Target, a SpoVG family protein from Bacillus: MEIKVNEQAQKFHLATNQGNWQPMIGHAIQIDEFTLCACPMFDTVFGTVLNISEVTTGHRVLLPIPVVGDAYEKTSTAAGTVAFLRTEVAEEIKRVINKVGKQKIIEQIEKSKKYNAEHLPEMPPIEDVDRDWMSDETADATH

Starting minibinder: FSEFPSFKEILEEELKEEAKKYKKLEKAFRKLAKKQLEELEEAEENGEPLTYTQKGVLYALNN

Here is the predicted structure of the unmutated complex.
Amino acid sequence: MEIKVNEQAQKFHLATNQGNWQPMIGHAIQIDEFTLCACPMFDTVFGTVLNISEVTTGHRVLLPIPVVGDAYEKTSTAAGTVAFLRTEVAEEIKRVINKVGKQKIIEQIEKSKKYNAEHLPEMPPIEDVDRDWMSDETADATH
Amino acid sequence: FSEFPSFKEILEEELKEEAKKYKKLEKAFRKLAKKQLEELEEAEENGEPLTYTQKGVLYALNN
Repeated sequence: MEIKVNEQAQKFHLATNQGNWQPMIGHAIQIDEFTLCACPMFDTVFGTVLNISEVTTGHRVLLPIPVVGDAYEKTSTAAGTVAFLRTEVAEEIKRVINKVGKQKIIEQIEKSKKYNAEHLPEMPPIEDVDRDWMSDETADATH
Repeated sequence: FSEFPSFKEILEEELKEEAKKYKKLEKAFRKLAKKQLEELEEAEENGEPLTYTQKGVLYALNN
């Protein structure tokens, strides 16, 4: 199973239960024929998490990954986040796909598309994020 | 955990097992989450640099 993480941050759109799309900034993760995205978000129980969702539907595929301990340090920069996605997150994705099988993923994508057609407007386009937004903001490093 | 739609048939068993673990740790996680949010708000108020994931969280909260 081949996994590729896009180093270019993009604006993705996650489905909500409120009939709208939630924009999120994150990174695409290609796994064979599937495209997922990892987007930081805040959860009132678990705090900062990485949400792992399927890109064409905006539906979550994995349990949220809390950004705590070693994950906090590793994800402090864009480069560290990409490396974390290529290692720890990629292994968790492989585990889940191997456990459930690709056919189950395909079936869930189709169910999610039906949900979206019934409850959501058309998904907005995915757009690249300005590279200045991605840069590591060390105070005064660029002054 | 989230109000966002998910692949429920894939996550059902994992949610059950993780919910058991998280119920035991929920109080500690909620305390950490509250602290993380306070740190983000303080950093933003003071103009301090944010981590990459903090920038993503702030984007999601504001949009």

The binder began as an N-terminal loop and two helices. The loop ran along target residues Ala15 to Asn17 and His59 to Val61. Helix 1 passed from the target's Gln108 across Leu63 to Phe42, Val45 and Phe46, and helix 2 lay against its Met24, His27, Pro40 and Trp133.

All structures and effects on binding were computed rather than measured. Each mutant was built on and compared with the template, the best design up to that point.

## Mutant 1

With Phe7→Met and Leu61→Ser, predicted affinity stayed about level, and the template was kept. In the loop, Met7 reproduced the phenylalanine's contacts, including the target's Val61 and Ile109, suggesting that a flexible hydrophobic chain could substitute. Binder position 61, in helix 2, had only grazed the target.

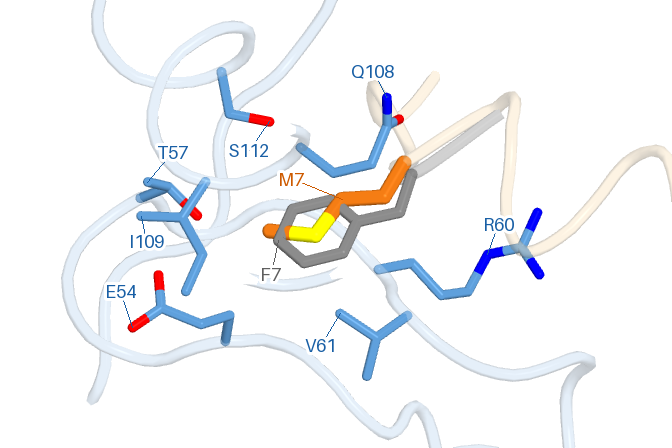
Phe7→Met near target Val61, Gln108 and Ile109, with the old side chain gray, the new orange and target residues blue. These views use one predicted model apiece and draw its polar contacts as dashes; the discussion ignores those that don't recur across predictions.

## Mutant 2

Once Ala33→Val, Tyr52→Glu and Gly56→Ala were introduced, the binder was predicted to bind far more loosely. In helix 2, Tyr52 had hydrogen-bonded to the target's His27 and nestled among Thr77, Ala78, Thr81, Trp133 and Met134. Glutamate kept only Thr77, plausibly outweighing the modest contacts gained by binder Val33 and Ala56.

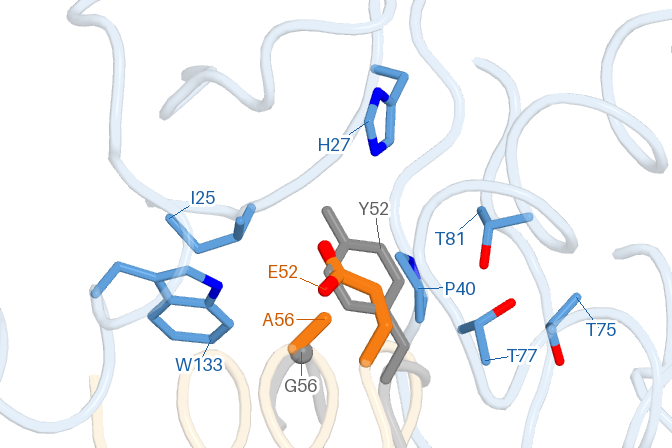
Tyr52→Glu and Gly56→Ala near target His27, Pro40, Thr77 and Trp133.

## Mutant 3

Lys8→His, Glu9→Ser and Phe29→Val were tried in helix 1; modelled binding dropped. Ser9 could not form the glutamate's salt bridges to target Lys104 and Lys111. His8 lost a backbone hydrogen bond to target Gln108, and the smaller Val29 no longer reached target Val45.

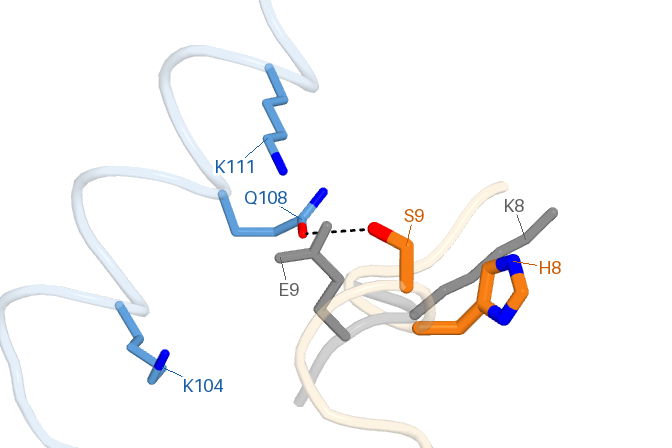
Glu9→Ser and Lys8→His near target Lys104, Gln108 and Lys111.

## Mutant 4

The Pro5→Trp, Gln36→Tyr and Tyr52→Trp mutant's predicted affinity sank far below the template's. Trp52 reached target Pro40 and Leu50 but lost the His27 hydrogen bond, and Tyr36 gave up the glutamine's bonds to the target backbone. Both gained other contacts, as did Trp5, so the size of the decline was not readily explained.

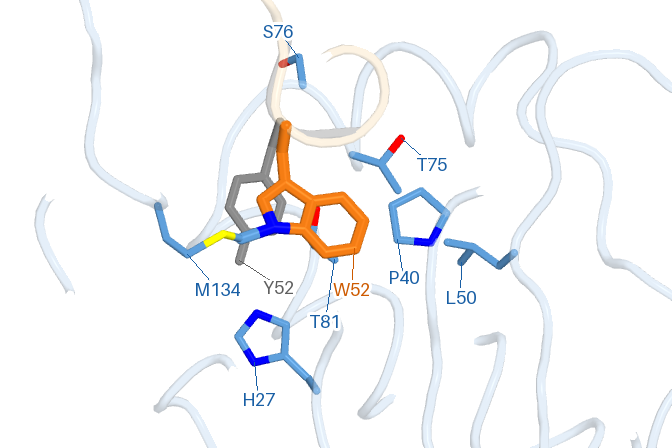
Tyr52→Trp near target His27, Pro40, Leu50 and Met134.

## Mutant 5

With Glu14→Met and Tyr52→Phe in place, the binder was expected to bind more loosely. Phe52 kept most of the ring contacts but lacked the hydroxyl to bond with target His27. In helix 1, Met14 exchanged salt bridges to target Arg95 and Lys99 for contact with Val96. Either could have been responsible.

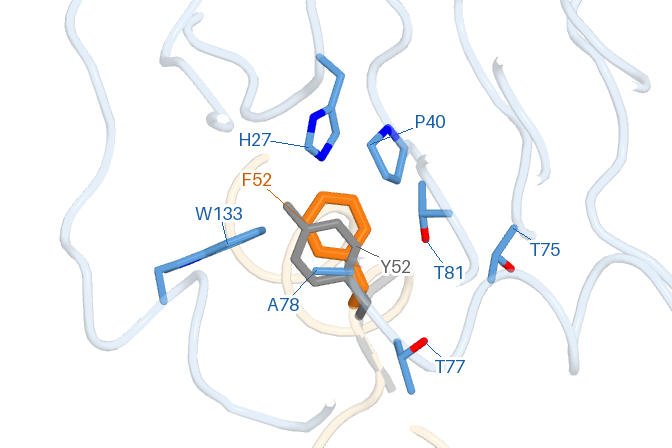
Tyr52→Phe near target His27, Thr77, Ala78 and Trp133.

## Mutant 6

Phe29→Tyr and Tyr59→Arg were tested; computed binding fell steeply. In helix 2, Tyr59 had covered the target's Lys11, Pro23, Met24 and Ile25. Arginine kept only Ile25 and added Trp133, perhaps a poor replacement for a flat ring. Binder Tyr29 also drew back from the hydrophobic target residues Val45 and Phe46.

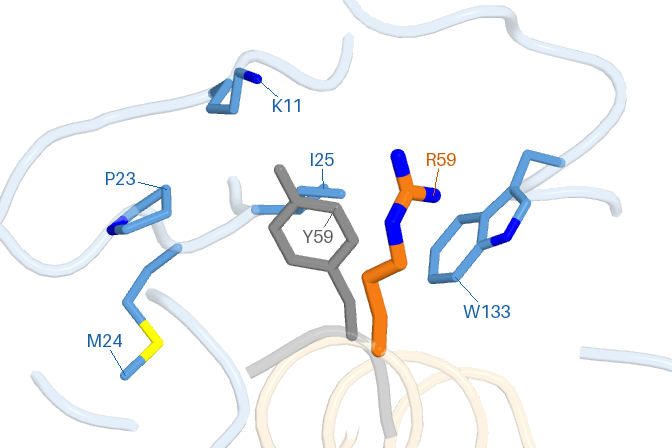
Tyr59→Arg near target Lys11, Pro23, Met24, Ile25 and Trp133.

## Mutant 7

For Glu9→Val with Tyr59→Arg, predicted affinity fell below the template's. Arg59 shed the same contacts as before, and the uncharged Val9 forfeited the salt bridges to target Lys104 and Lys111. The recurrence cast suspicion on Arg59 without isolating it.

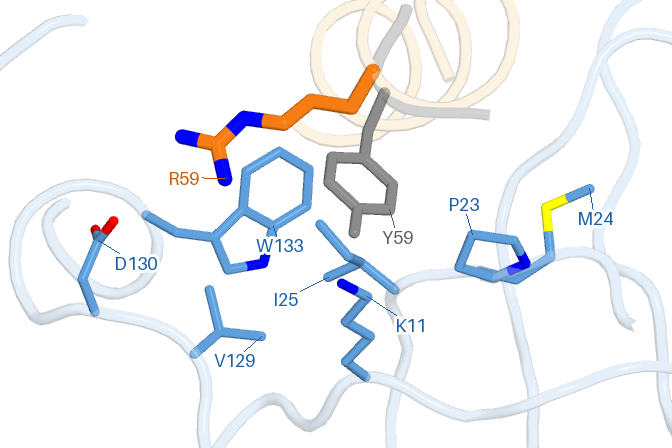
Tyr59→Arg near target Met24, Ile25, Asp130 and Trp133.

## Mutant 8

Once Phe29→Ile and Gln36→Ala were made in helix 1, modelled binding loosened. Ile29 still touched target Val45 and Phe46. The likelier cause was Ala36, which met only target Gly47 and had no amide to bond with the backbone of Thr48 and Val67.

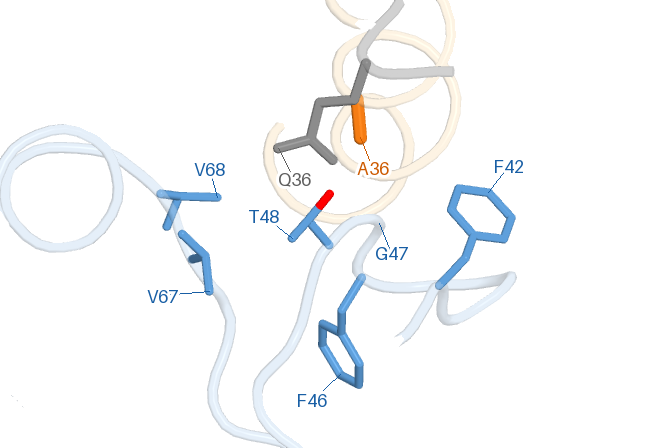
Gln36→Ala near target Gly47, Thr48 and Val67.

## Mutant 9

Tyr52→Met and Asn63→Leu were tried; predicted binding declined. Met52 retained target Ala78, Trp133 and Met134 but lost the hydrogen bonds to His27 and Ser76, suggesting that hydrophobicity alone was insufficient. The binder's terminal residue 63 had scarcely met the target to begin with.

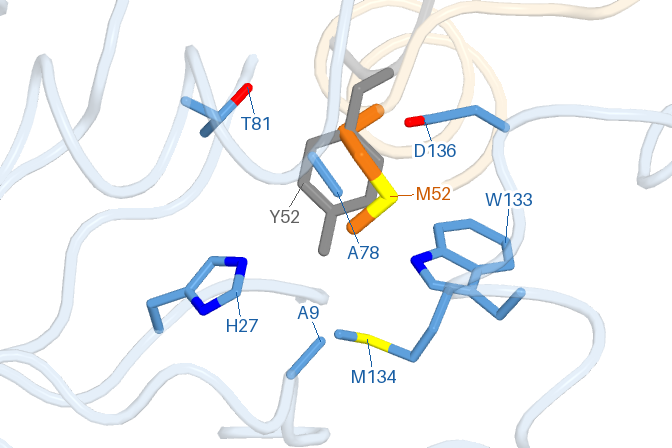
Tyr52→Met near target His27, Ala78, Trp133 and Met134.

## Mutant 10

The Phe4→Tyr, Phe7→Ile and Tyr59→Glu mutant had a lower predicted affinity than the template. Both loop positions largely disengaged: Tyr4 left the target's Leu14, Met24 and Met41, and Ile7 lost its backbone bond to target Arg60. Unlike methionine, the branched isoleucine may have fitted poorly. Glu59 held only target Ile25.

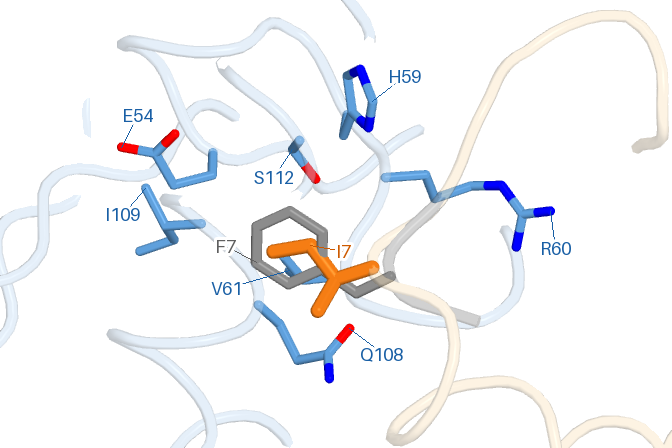
Phe7→Ile near target His59, Arg60, Val61 and Ile109.

## Mutant 11

With Glu14→Asp and Val57→His, the binder was predicted to bind much more weakly. Asp14 preserved the glutamate's contacts, which pointed toward helix 2. There Val57 had fitted against target Pro40, Met41, Phe42 and Thr48, whereas the larger, more polar histidine touched only Phe42.

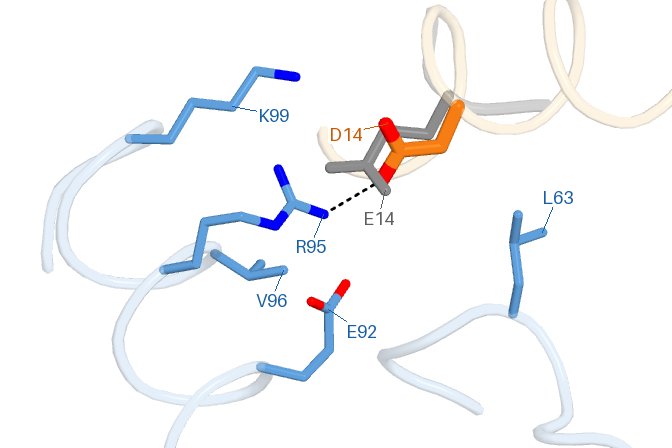
Glu14→Asp near target Leu63, Glu92, Arg95 and Lys99.

## Mutant 12

Ala33→Glu, Gly56→Ala and Asn63→His were combined; modelled binding dropped. All three gained contacts, so the cause was unclear. Glu33 in helix 1 did bring an unpaired charge against target Phe42, which may have been costly.

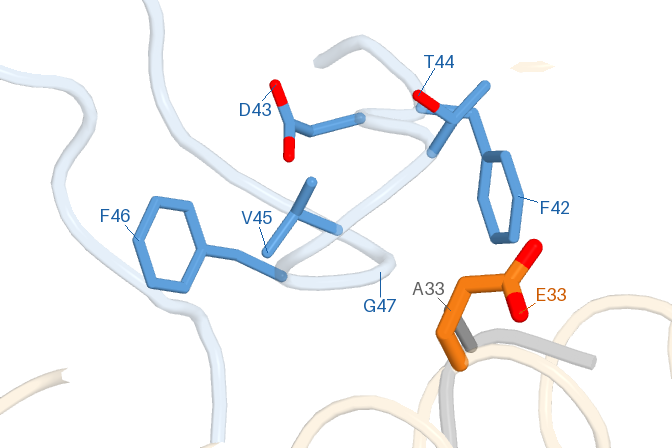
Ala33→Glu near target Phe42, Thr44 and Gly47.

## Mutant 13

With Pro5→Thr and Glu14→Met, predicted affinity rose, and this mutant became the template. Unlike proline, Thr5 had a backbone NH, and it formed a new backbone bond with target Ala15, besides hydrogen bonds to Thr16 and Asn17. Met14 lay against target Leu63, Val96 and Lys99 and removed a negative charge near Glu92, while binder Glu17 took over the salt bridge to Arg95. Neither change was isolated, but the result made Phe52 the stronger suspect in mutant 5.

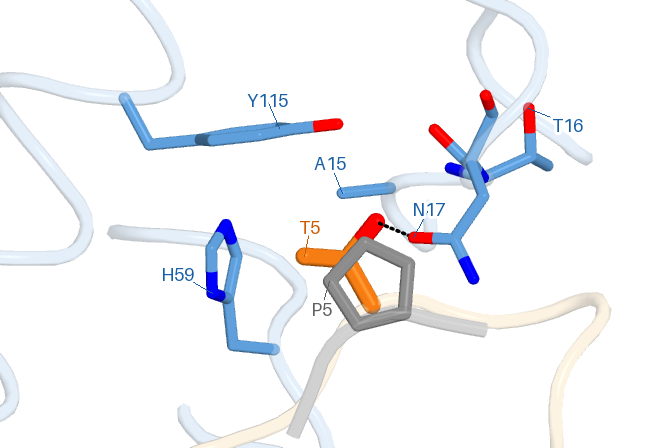
Pro5→Thr near target Ala15, Thr16, Asn17 and Tyr115.

## Mutant 14

Once Glu9→Asp, Tyr52→Phe and Gly56→Val were added to the new template, computed binding became far looser. Phe52 lost target His27, Trp133 and Met134, and the shorter Asp9 bridged to target Lys111 but not Lys104. Val56 gained contact with target Ile25, Pro40 and Trp133, though its β-branched shape may have suited the helix poorly.

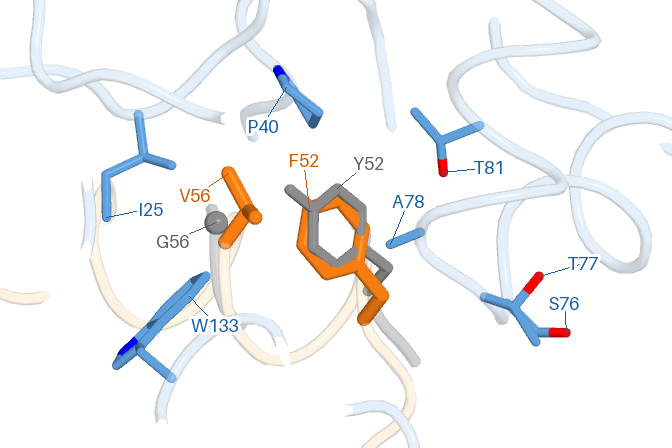
Tyr52→Phe and Gly56→Val near target Ile25, Pro40, Thr77 and Trp133.

## Mutant 15

Phe7→Leu, Tyr22→Leu and Tyr52→Leu were tried; predicted binding dropped sharply. Each leucine covered less than the ring it replaced. Leu52 kept only target Ala78 and Trp133, Leu7 lost target Glu54 and Ile109, and Leu22, in helix 1, lost target Leu63.

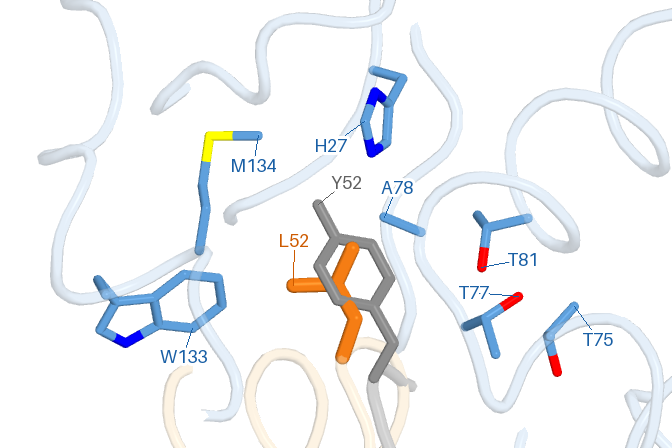
Tyr52→Leu near target His27, Ala78, Trp133 and Met134.

## Mutant 16

The Thr5→Met, Ser6→Asn and Gly56→Leu mutant's predicted affinity exceeded the template's, and all three changes were carried forward. Met5 gave up the threonine's hydrogen bonds to target Thr16 and Asn17 but lay against both and kept the backbone pairing with Ala15 and Arg60. Asn6 added a hydrogen bond to target Arg60. Leu56 filled space beside target Ile25, Pro40 and Trp133. Valine had reached the same residues, so leucine's better fit to a helix, or the accompanying changes, may have made the difference.

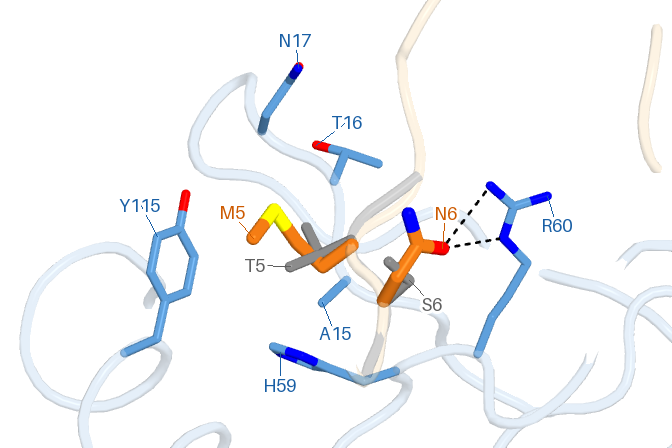
Thr5→Met and Ser6→Asn near target Ala15, Asn17, Arg60 and Tyr115.

## Mutant 17

With Ala19→Val and Tyr52→Phe, the binder was expected to bind more loosely than this latest template. Position 19, in helix 1, made no lasting target contact either way. Phe52 again lost target His27, the clearest indication that the tyrosine hydroxyl mattered.

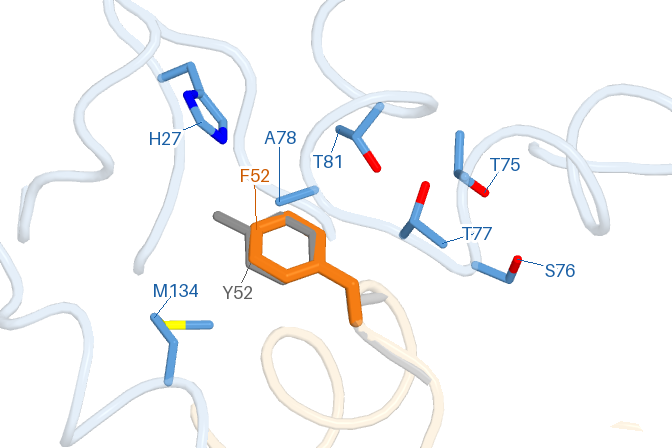
Tyr52→Phe near target His27, Ser76, Thr77 and Met134.

## The final design

Mutant 16 was the best design, carrying Pro5→Met, Ser6→Asn, Glu14→Met and Gly56→Leu relative to the start. It was predicted to bind far better than the starting binder, through a confidently modelled interface.

Final sequence: FSEFMNFKEILEEMLKEEAKKYKKLEKAFRKLAKKQLEELEEAEENGEPLTYTQKLVLYALNN

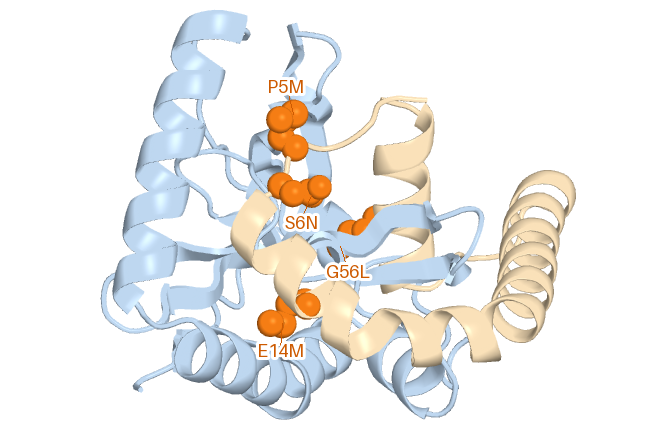
The final complex, with the target pale blue, the binder pale orange and side chains differing from the start as orange spheres.

## What the predictions favored

Because changes always came in groups, the preferences at single positions remained inferences. In the binder's loop, the predictions favored backbone pairing with target Ala15 and Arg60, with methionine or threonine at position 5 and asparagine at 6. They also favored phenylalanine at 4 and phenylalanine or methionine at 7.

Along helix 1, they favored glutamate at 9 for target Lys104 and Lys111, methionine at 14 for Leu63 and Val96, phenylalanine at 29 beside Phe46, alanine at 33 against Phe42, and glutamine at 36 for Thr48.

In helix 2, the most consistent preference was for Tyr52, with its ring enclosed and its hydroxyl bonded to target His27; every mutant that replaced it fared worse. Hydrophobic Leu56 and Val57 around target Pro40, and aromatic Tyr59 over Pro23 to Ile25, completed this surface. The predictions argued against charges at binder positions 33, 52 and 59, histidine at 57, and shorter side chains that surrendered the polar contacts at 9 and 36.